User: The target is a helix-turn-helix transcriptional regulator from Acinetobacter.

Target sequence: MTYKDEFFPLEGTLFLEKCAALIKEERLSRKLRQQDICEMVNISLSTFKRLEQASPKVELGSFIKVLWYLNILDDISKVLPTPNKDIDSQRVRLKKISWEDF

Starting minibinder: HSEEEEEERRRRLQRQMRSFLRRYRRRLRRSRPSEEEREFMERRIRRYEAAIDNLSLEELAAFRRHFADIMQ

The two are predicted to dock like this:
């Protein structure tokens, strides 16, 4: 059924479906149960199940933690451009930091 | 603020990071991972450990926030 008058962009839906597929694929390739990941990143099983169903209503922090655990987050971060703004800490923030480079 | 105060804060954050990484490694071992999963996650943890001495104060603070959230 529809959520009354709510807008969610089609590209967002397709993105979340791709992420959900990658999450499930990587989890199964590492032979992990959903609850194994939930324990390691401290989220509920119901939240994880929503992630694998591409729900747009999962809390952002939970989504990021699962992407991080499955090593998907770094791949996404690598394609983002380095911010080019005149905000404080310019010299620190102009350098792109990859989690894999730690 | 002085460079000495920043260096002391930096060292404190480094100690906190190492402590978080040790606890996370213990959590991994208690989960009884497959050999492949253990090697995979141990490599990730070692990368974080190796990076600690070279991180800026801001990067250390960001790292600490990230791991503290996971360990809740």
């Amino acid at each position: 059924m529809t959520y009354k008058d709510e807008f969610f962009p089609l590209e967002g839906t397709l993105f979340l479906e791709k992420c959900a597929a990658l999450i499930k694929e990587e989890r199964l390739s590492r032979k992990l149960r959903q609850q194994d990941i939930c324990e390691m990143v401290n989220i509920s099983l119901s939240t994880f199940k929503r992630l694998e169903q591409a729900s747009p209503k999962v809390e952002l922090g939970s989504f990021i933690k699962v992407l991080w655990y499955l090593n998907i987050l770094d791949d996404i971060s690598k394609v983002l451009p380095t911010p080019n703004k005149d905000i404080d800490s310019q010299r620190v923030r102009l350098k792109k930091i990859s989690w894999e480079d730690f | 603020h002085s460079e000495e105060e920043e260096e002391e804060r930096r060292r404190r954050l480094q100690r906190q990071m190492r402590s978080f990484l040790r606890r996370y490694r213990r959590r991994l071992r208690r989960s009884r991972p497959s050999e492949e999963e253990r090697e995979f996650m141990e490599r990730r943890i070692r990368r974080y450990e190796a990076a600690i001495d070279n991180l800026s104060l801001e990067e250390l603070a960001a790292f600490r926030r990230h791991f503290a959230d996971i360990m809740q």

Advisor: All structures here are predicted, and whether a mutation strengthens, weakens or maintains binding is decided by calculation, not measurement.

User: What does Leu28→Tyr do in the binder's first helix?

Advisor: The calculation disfavors it. Leu28 only grazes the target's Met40, and with tyrosine the binder has no reliably predicted position on the target. The larger, polar ring may fit poorly here, but there are no dependable new contacts to confirm that.

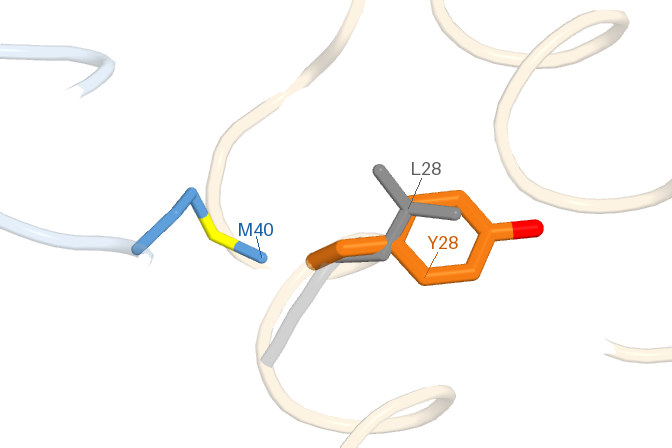
Leu28→Tyr near target Met40, with the mutant overlaid on the earlier pose (old side chain gray, new one orange, target residues blue). These views use one predicted model apiece and draw its polar contacts as dashes; the text counts only contacts that most of the models share.

User: What about His66→Leu, in the third helix?

Advisor: This mutant is favored and becomes the template. His66 has no lasting contact with the target, whereas leucine brushes the target's Lys65 and Trp68. A nonpolar side chain plausibly suits the indole ring and the lysine's hydrocarbon stem. The contacts explain this only partly, since they are light and binder Phe67 loses its contact with Trp68.

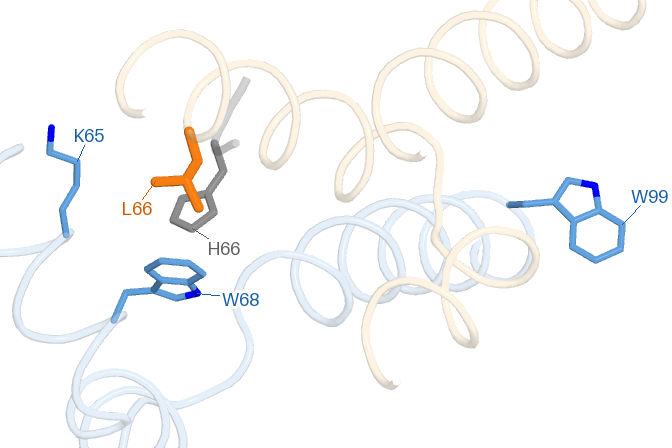
His66→Leu with target Lys65, Trp68 and Trp99.

User: And Tyr24→Phe, in the first helix?

Advisor: The calculation favors it, so it is carried forward. Tyr24 rests against the target's Met40 and Trp68 and hydrogen-bonds to the Met40 backbone. Phenylalanine gives up that bond but keeps both nonpolar contacts and adds target Tyr69, while binder Arg27 picks up a hydrogen bond to the Met40 backbone. The ring seems to matter more than the hydroxyl.

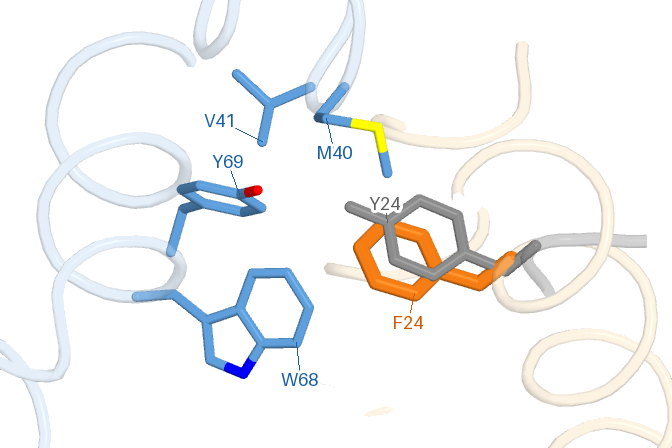
Tyr24→Phe with target Met40, Val41, Trp68 and Tyr69.

User: How does Met41→Gln fare in the second helix?

Advisor: It is disfavored. Both side chains lie against the target's Tyr69, so the contacts alone do not explain the drop. Glutamine is similar in length but more polar, and may be a poorer partner for the aromatic ring in this template.

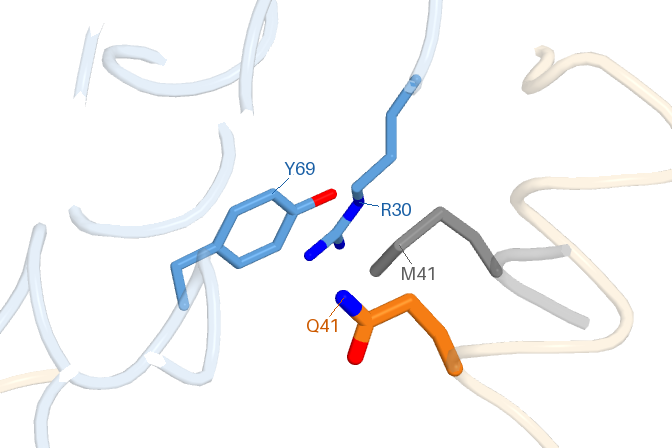
Met41→Gln with target Arg30 and Tyr69.

User: What happens with Ser31→Trp, in the loop after the first helix?

Advisor: The calculation disfavors this mutant too. Serine just skims the target's Glu39 and Met40. Tryptophan covers Leu32, Asp36 and Met40 and hydrogen-bonds to Asp36. Elsewhere, binder Glu59 reaches target Ile97, and binder Phe24 loses target Tyr69. The bulky ring may shift how the binder sits; added contact does not guarantee a better design.

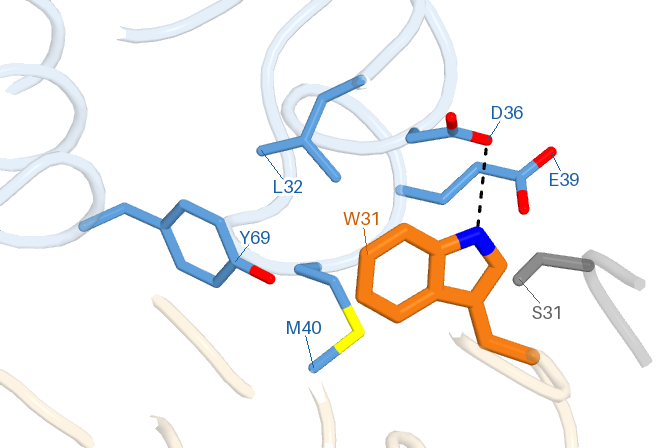
Ser31→Trp with target Leu32, Asp36, Glu39, Met40 and Tyr69.

User: And Pro33→Leu, in the same loop?

Advisor: This one is favored and joins the template. Proline makes no persistent contact, while leucine settles against the target's Asp36 and Met40, probably extending the nonpolar cover over the methionine. The gain comes even though binder Phe24 loses target Tyr69 and binder Arg44 loses a hydrogen bond to target Asn71.

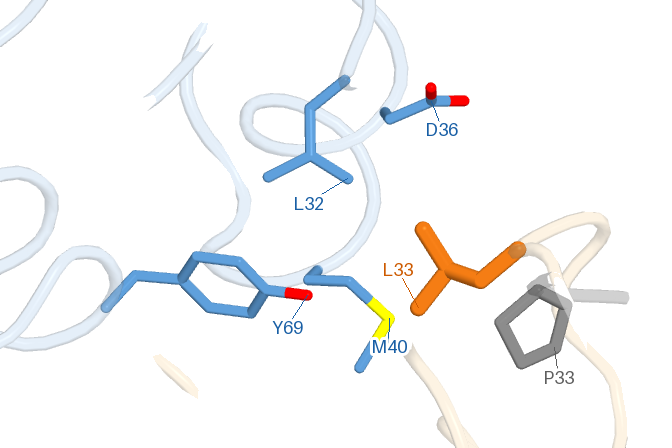
Pro33→Leu with target Leu32, Asp36, Met40 and Tyr69.

User: What does Glu37→Leu do in the second helix?

Advisor: It is strongly disfavored. Glu37 forms a salt bridge with the target's Arg30, hydrogen-bonds to Tyr69 and leans on Leu32. With leucine, the prediction no longer settles on a binding position. Leucine can make neither polar interaction, which suggests that the carboxylate helps anchor the binder.

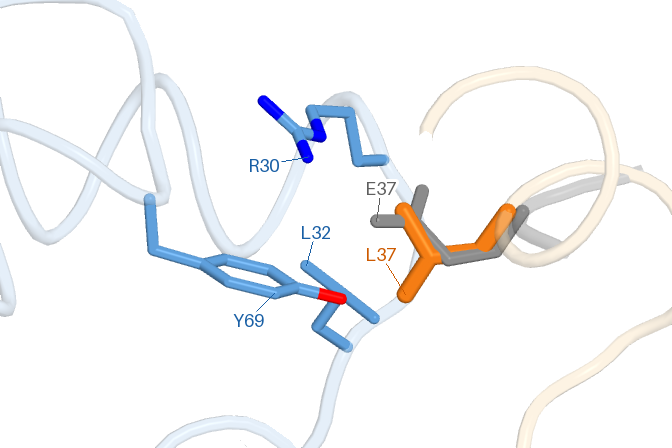
Glu37→Leu with target Arg30, Leu32 and Tyr69, the mutant overlaid on the earlier pose.

User: How about Leu28→His?

Advisor: The calculation disfavors it heavily. Leu28 now sits against the target's Met40, and so does histidine. Binder Phe24 even regains target Tyr69, and binder Arg44 its bond to target Asn71, so the contacts do not account for the loss. Together with the tyrosine mutant, it suggests that an aliphatic side chain suits this spot better than a polar ring.

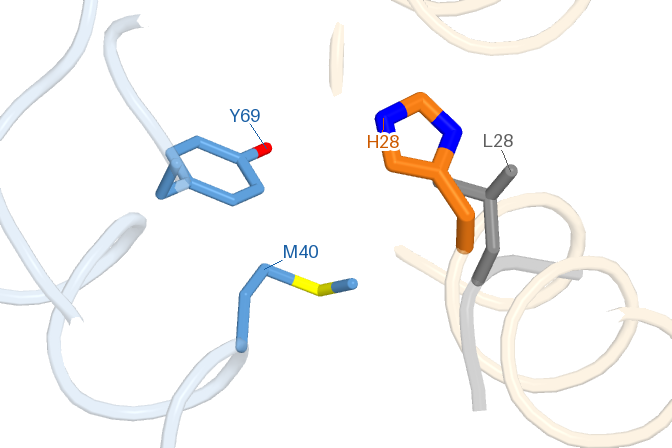
Leu28→His with target Met40 and Tyr69.

User: What about Leu33→Val + Tyr48→Ile?

Advisor: The pair is disfavored. Valine keeps the target's Asp36 but trades Met40 for Leu32. In the second helix, Tyr48 lies against and hydrogen-bonds to target Trp68, which isoleucine scarcely reaches. Either shorter side chain could be responsible.

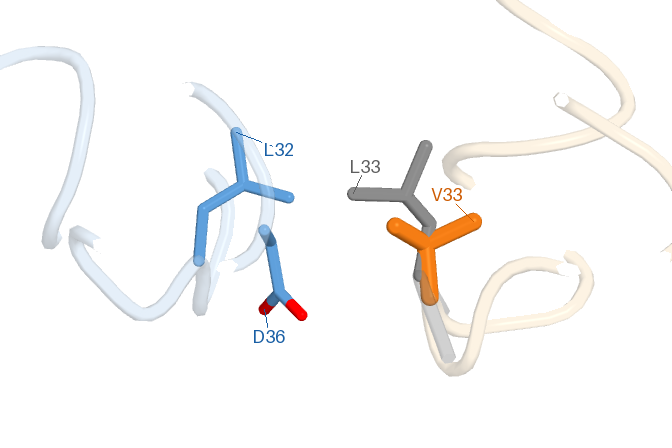
Leu33→Val with target Leu32 and Asp36, the old binder overlaid on the new pose.

User: And Leu33→Ile + Phe67→Met?

Advisor: This combination is also disfavored by the calculation. Like valine, isoleucine contacts the target's Leu32 and Asp36 and misses Met40. Methionine in the third helix meets target Trp68, as Phe67 does in this template, and binder Arg44 comes near the similarly charged target Arg30. Branching close to the backbone may keep residue 33 from reaching Met40, but neither mutation is isolated.

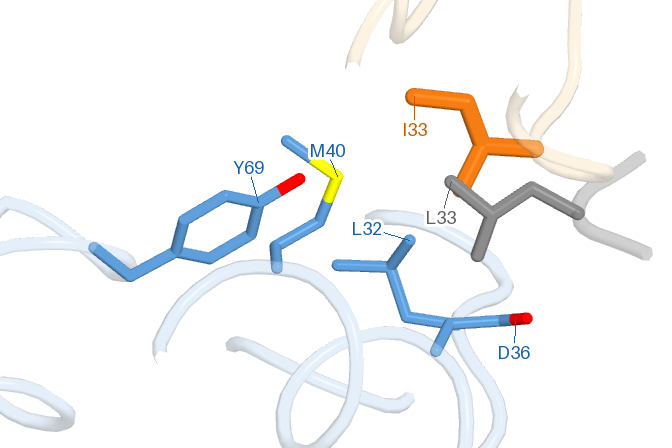
Leu33→Ile with target Leu32, Asp36, Met40 and Tyr69.

User: What is the result for Phe40→Arg + Ala62→Gly?

Advisor: The calculation favors the pair, and both enter the template. Phe40, in the second helix, touches the target's Arg30 and Asn71. Arginine keeps only Arg30 and brings two positive charges together, which is normally unfavorable. Residue 62, in the third helix, has no stable target contact either way. The contacts leave this gain unexplained, and neither mutation can take the credit alone.

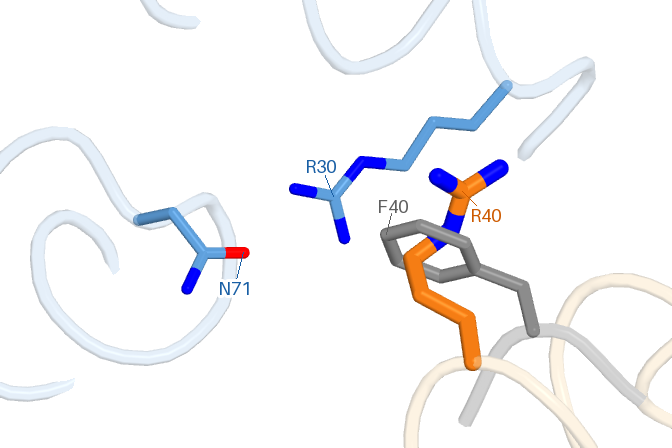
Phe40→Arg with target Arg30 and Asn71.

User: How does Phe24→Tyr + Glu37→Ile do?

Advisor: It is sharply disfavored, and the binder cannot be placed with any certainty. In the template, Phe24 contacts the target's Met40 and Trp68, and Glu37 engages Arg30, Leu32 and Tyr69. Losing the carboxylate is the likelier main cause, since earlier designs tolerate Tyr24 and Glu37→Leu alone is similarly disruptive. The tyrosine may still contribute.

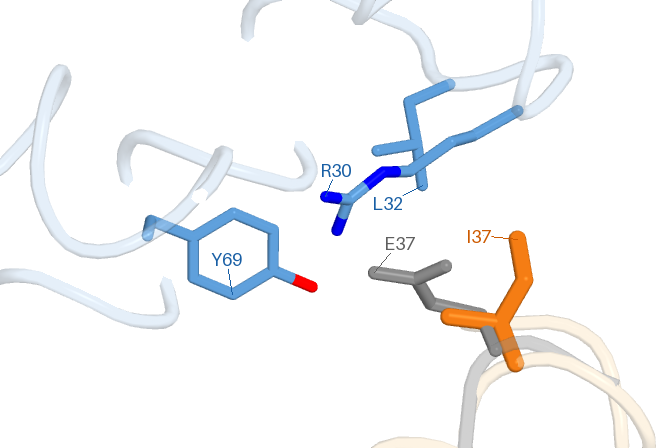
Glu37→Ile with target Arg30, Leu32 and Tyr69, the mutant overlaid on the earlier pose.

User: What about Arg44→Tyr, in the second helix?

Advisor: That mutation is disfavored. Arg44 runs alongside the target's Trp68 and hydrogen-bonds to the backbone of Trp68 and Tyr69. Tyrosine touches Trp68 and Asn71 but loses those bonds. Arginine's flexible chain and hydrogen-donating tip probably suit these backbone carbonyls better than a rigid ring does.

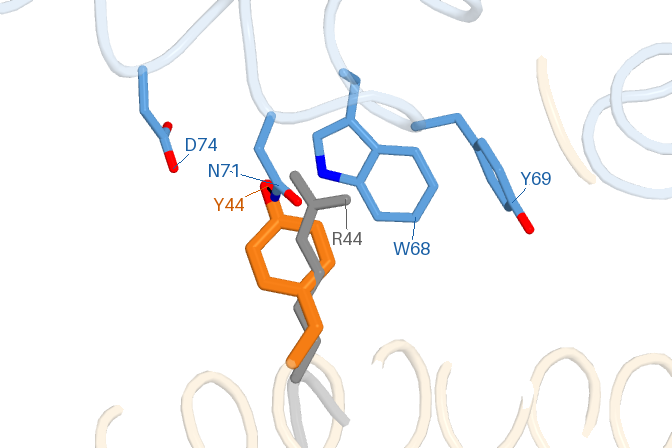
Arg44→Tyr with target Trp68, Tyr69, Asn71 and Asp74.

User: And Ala51→Gly + Asp69→Ser?

Advisor: This mutant is favored and becomes the template. Residue 51, in the second helix, stays clear of the target. Asp69, in the third, touches the target's Lys65 and makes a backbone hydrogen bond to it; serine keeps that bond and adds a side-chain one. Binder Gln72 gains a backbone hydrogen bond to target Asn42, while binder Ile70 loses target Val41. The new bonds may help, though the glycine's share is unknown.

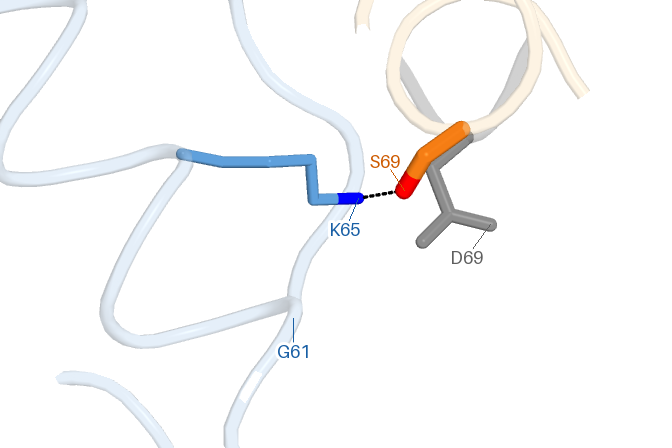
Asp69→Ser with target Gly61 and Lys65.

User: What does Leu33→Asn + Tyr48→Trp do?

Advisor: The calculation strongly disfavors it. Where leucine lies against the target's Asp36 and Met40, asparagine only flanks them, along with Leu32 and Tyr69. Tryptophan keeps contact with target Trp68 but lacks the tyrosine's hydrogen bond. Weaker nonpolar cover, the missing bond or both could explain the drop.

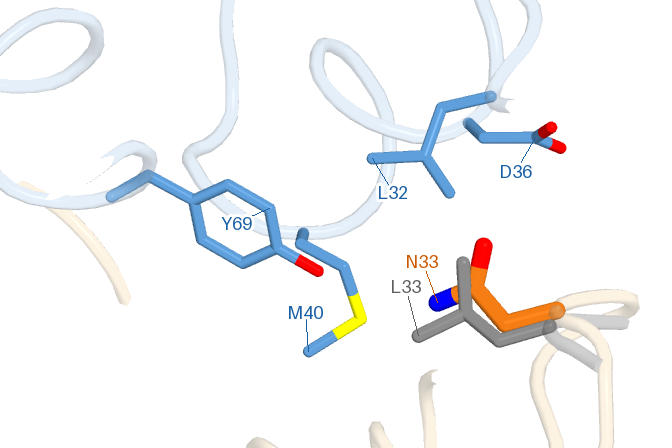
Leu33→Asn with target Leu32, Asp36, Met40 and Tyr69.

User: How about Glu37→Met?

Advisor: It is disfavored by a wide margin. Methionine still touches the target's Arg30, but the salt bridge, the Tyr69 hydrogen bond and the Leu32 contact disappear. New contacts from binder Ser69 to target Asn42 and binder Ile70 to target Val41 do not compensate. As with leucine and isoleucine, a nonpolar side chain apparently cannot replace the acid.

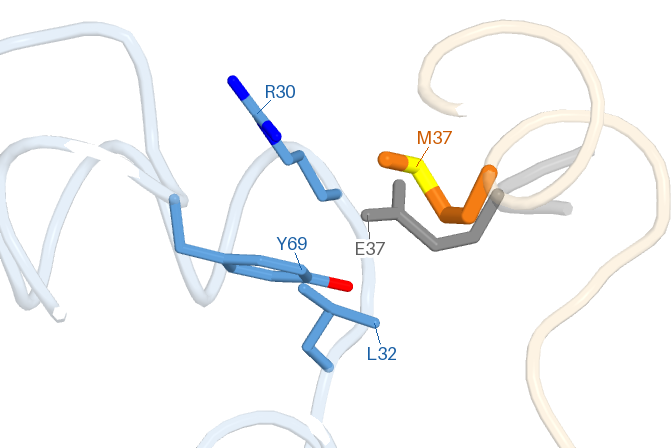
Glu37→Met with target Arg30, Leu32 and Tyr69.

User: What about Met41→Gln + Ala50→Arg?

Advisor: The calculation is essentially neutral, and the template stays. Glutamine again takes over methionine's contact with the target's Tyr69, and residue 50, in the second helix, has no regular target contact before or after. Since Met41→Gln alone is disfavored in an earlier template, either the arginine offsets it or the intervening mutations make it more tolerable.

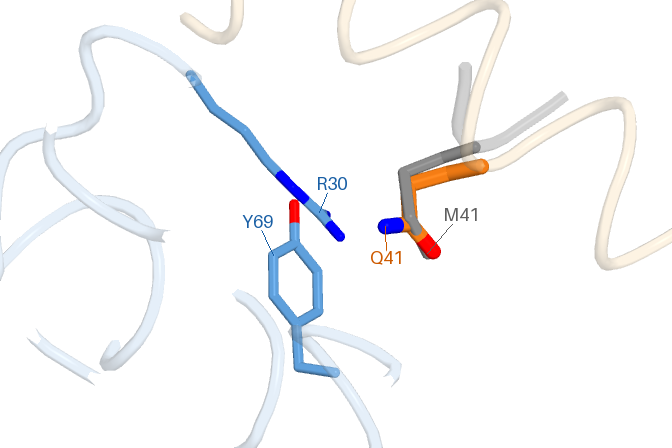
Met41→Gln with target Arg30 and Tyr69.

User: And Asn54→His, also in the second helix?

Advisor: It is neither favored nor disfavored, so it is not kept. Neither side chain engages the target consistently. Binder Leu66 gains contact with target Lys65, and binder Ile70 with target Val41, without an appreciable change in predicted binding.

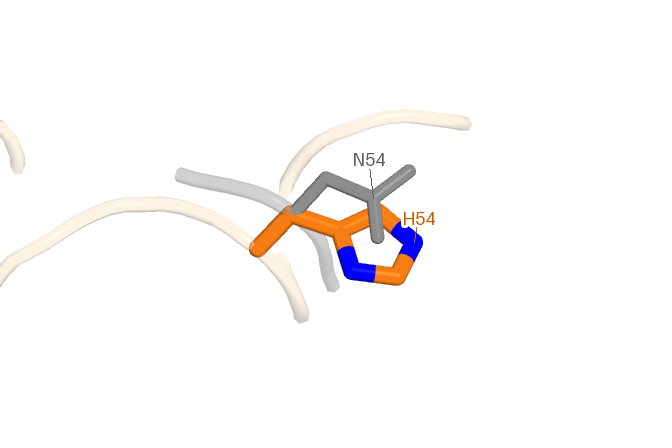
Asn54→His, with no target residue close enough to be drawn.

User: Which design is best overall?

Advisor: The template carrying Tyr24→Phe + Pro33→Leu + Phe40→Arg + Ala51→Gly + Ala62→Gly + His66→Leu + Asp69→Ser. The calculation favors it greatly over the start and predicts its interface with confidence.

Final sequence: HSEEEEEERRRRLQRQMRSFLRRFRRRLRRSRLSEEERERMERRIRRYEAGIDNLSLEELAGFRRLFASIMQ

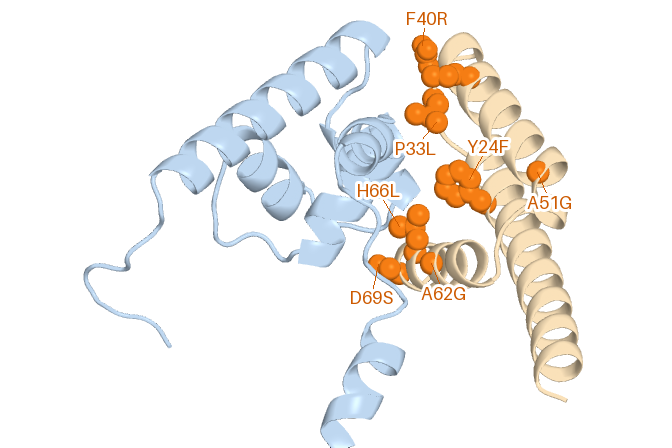
The final complex, with the target pale blue, the binder pale orange and the side chains that differ from the start as orange spheres.

User: What does this target want from a binder?

Advisor: The predictions favor nonpolar cover over the target's Met40 and Trp68, supported by well-placed polar interactions. Binder Phe24 spans both residues, Leu28 and Leu33 cover Met40, and Leu66 and Ile70 adjoin Trp68. Binder Met41 rests on target Tyr69, though the preference there is less firm.

The clearest polar preference is for glutamate at binder position 37, pairing with target Arg30 and Tyr69. The predictions also favor arginine at 44 for the backbone of target Trp68 and Tyr69. Binder Tyr48 bonds to target Trp68, and binder Ser69 to target Lys65, but these positions change only in pairs, so the evidence is weaker. The same caution applies to the binder's Arg40 and its two glycines.

The predictions argue against nonpolar replacements at binder position 37, polar rings at 28, tryptophan at 31 and tyrosine at 44. More tentatively, they disfavor valine, isoleucine or asparagine at 33, and giving up the hydrogen bond at 48.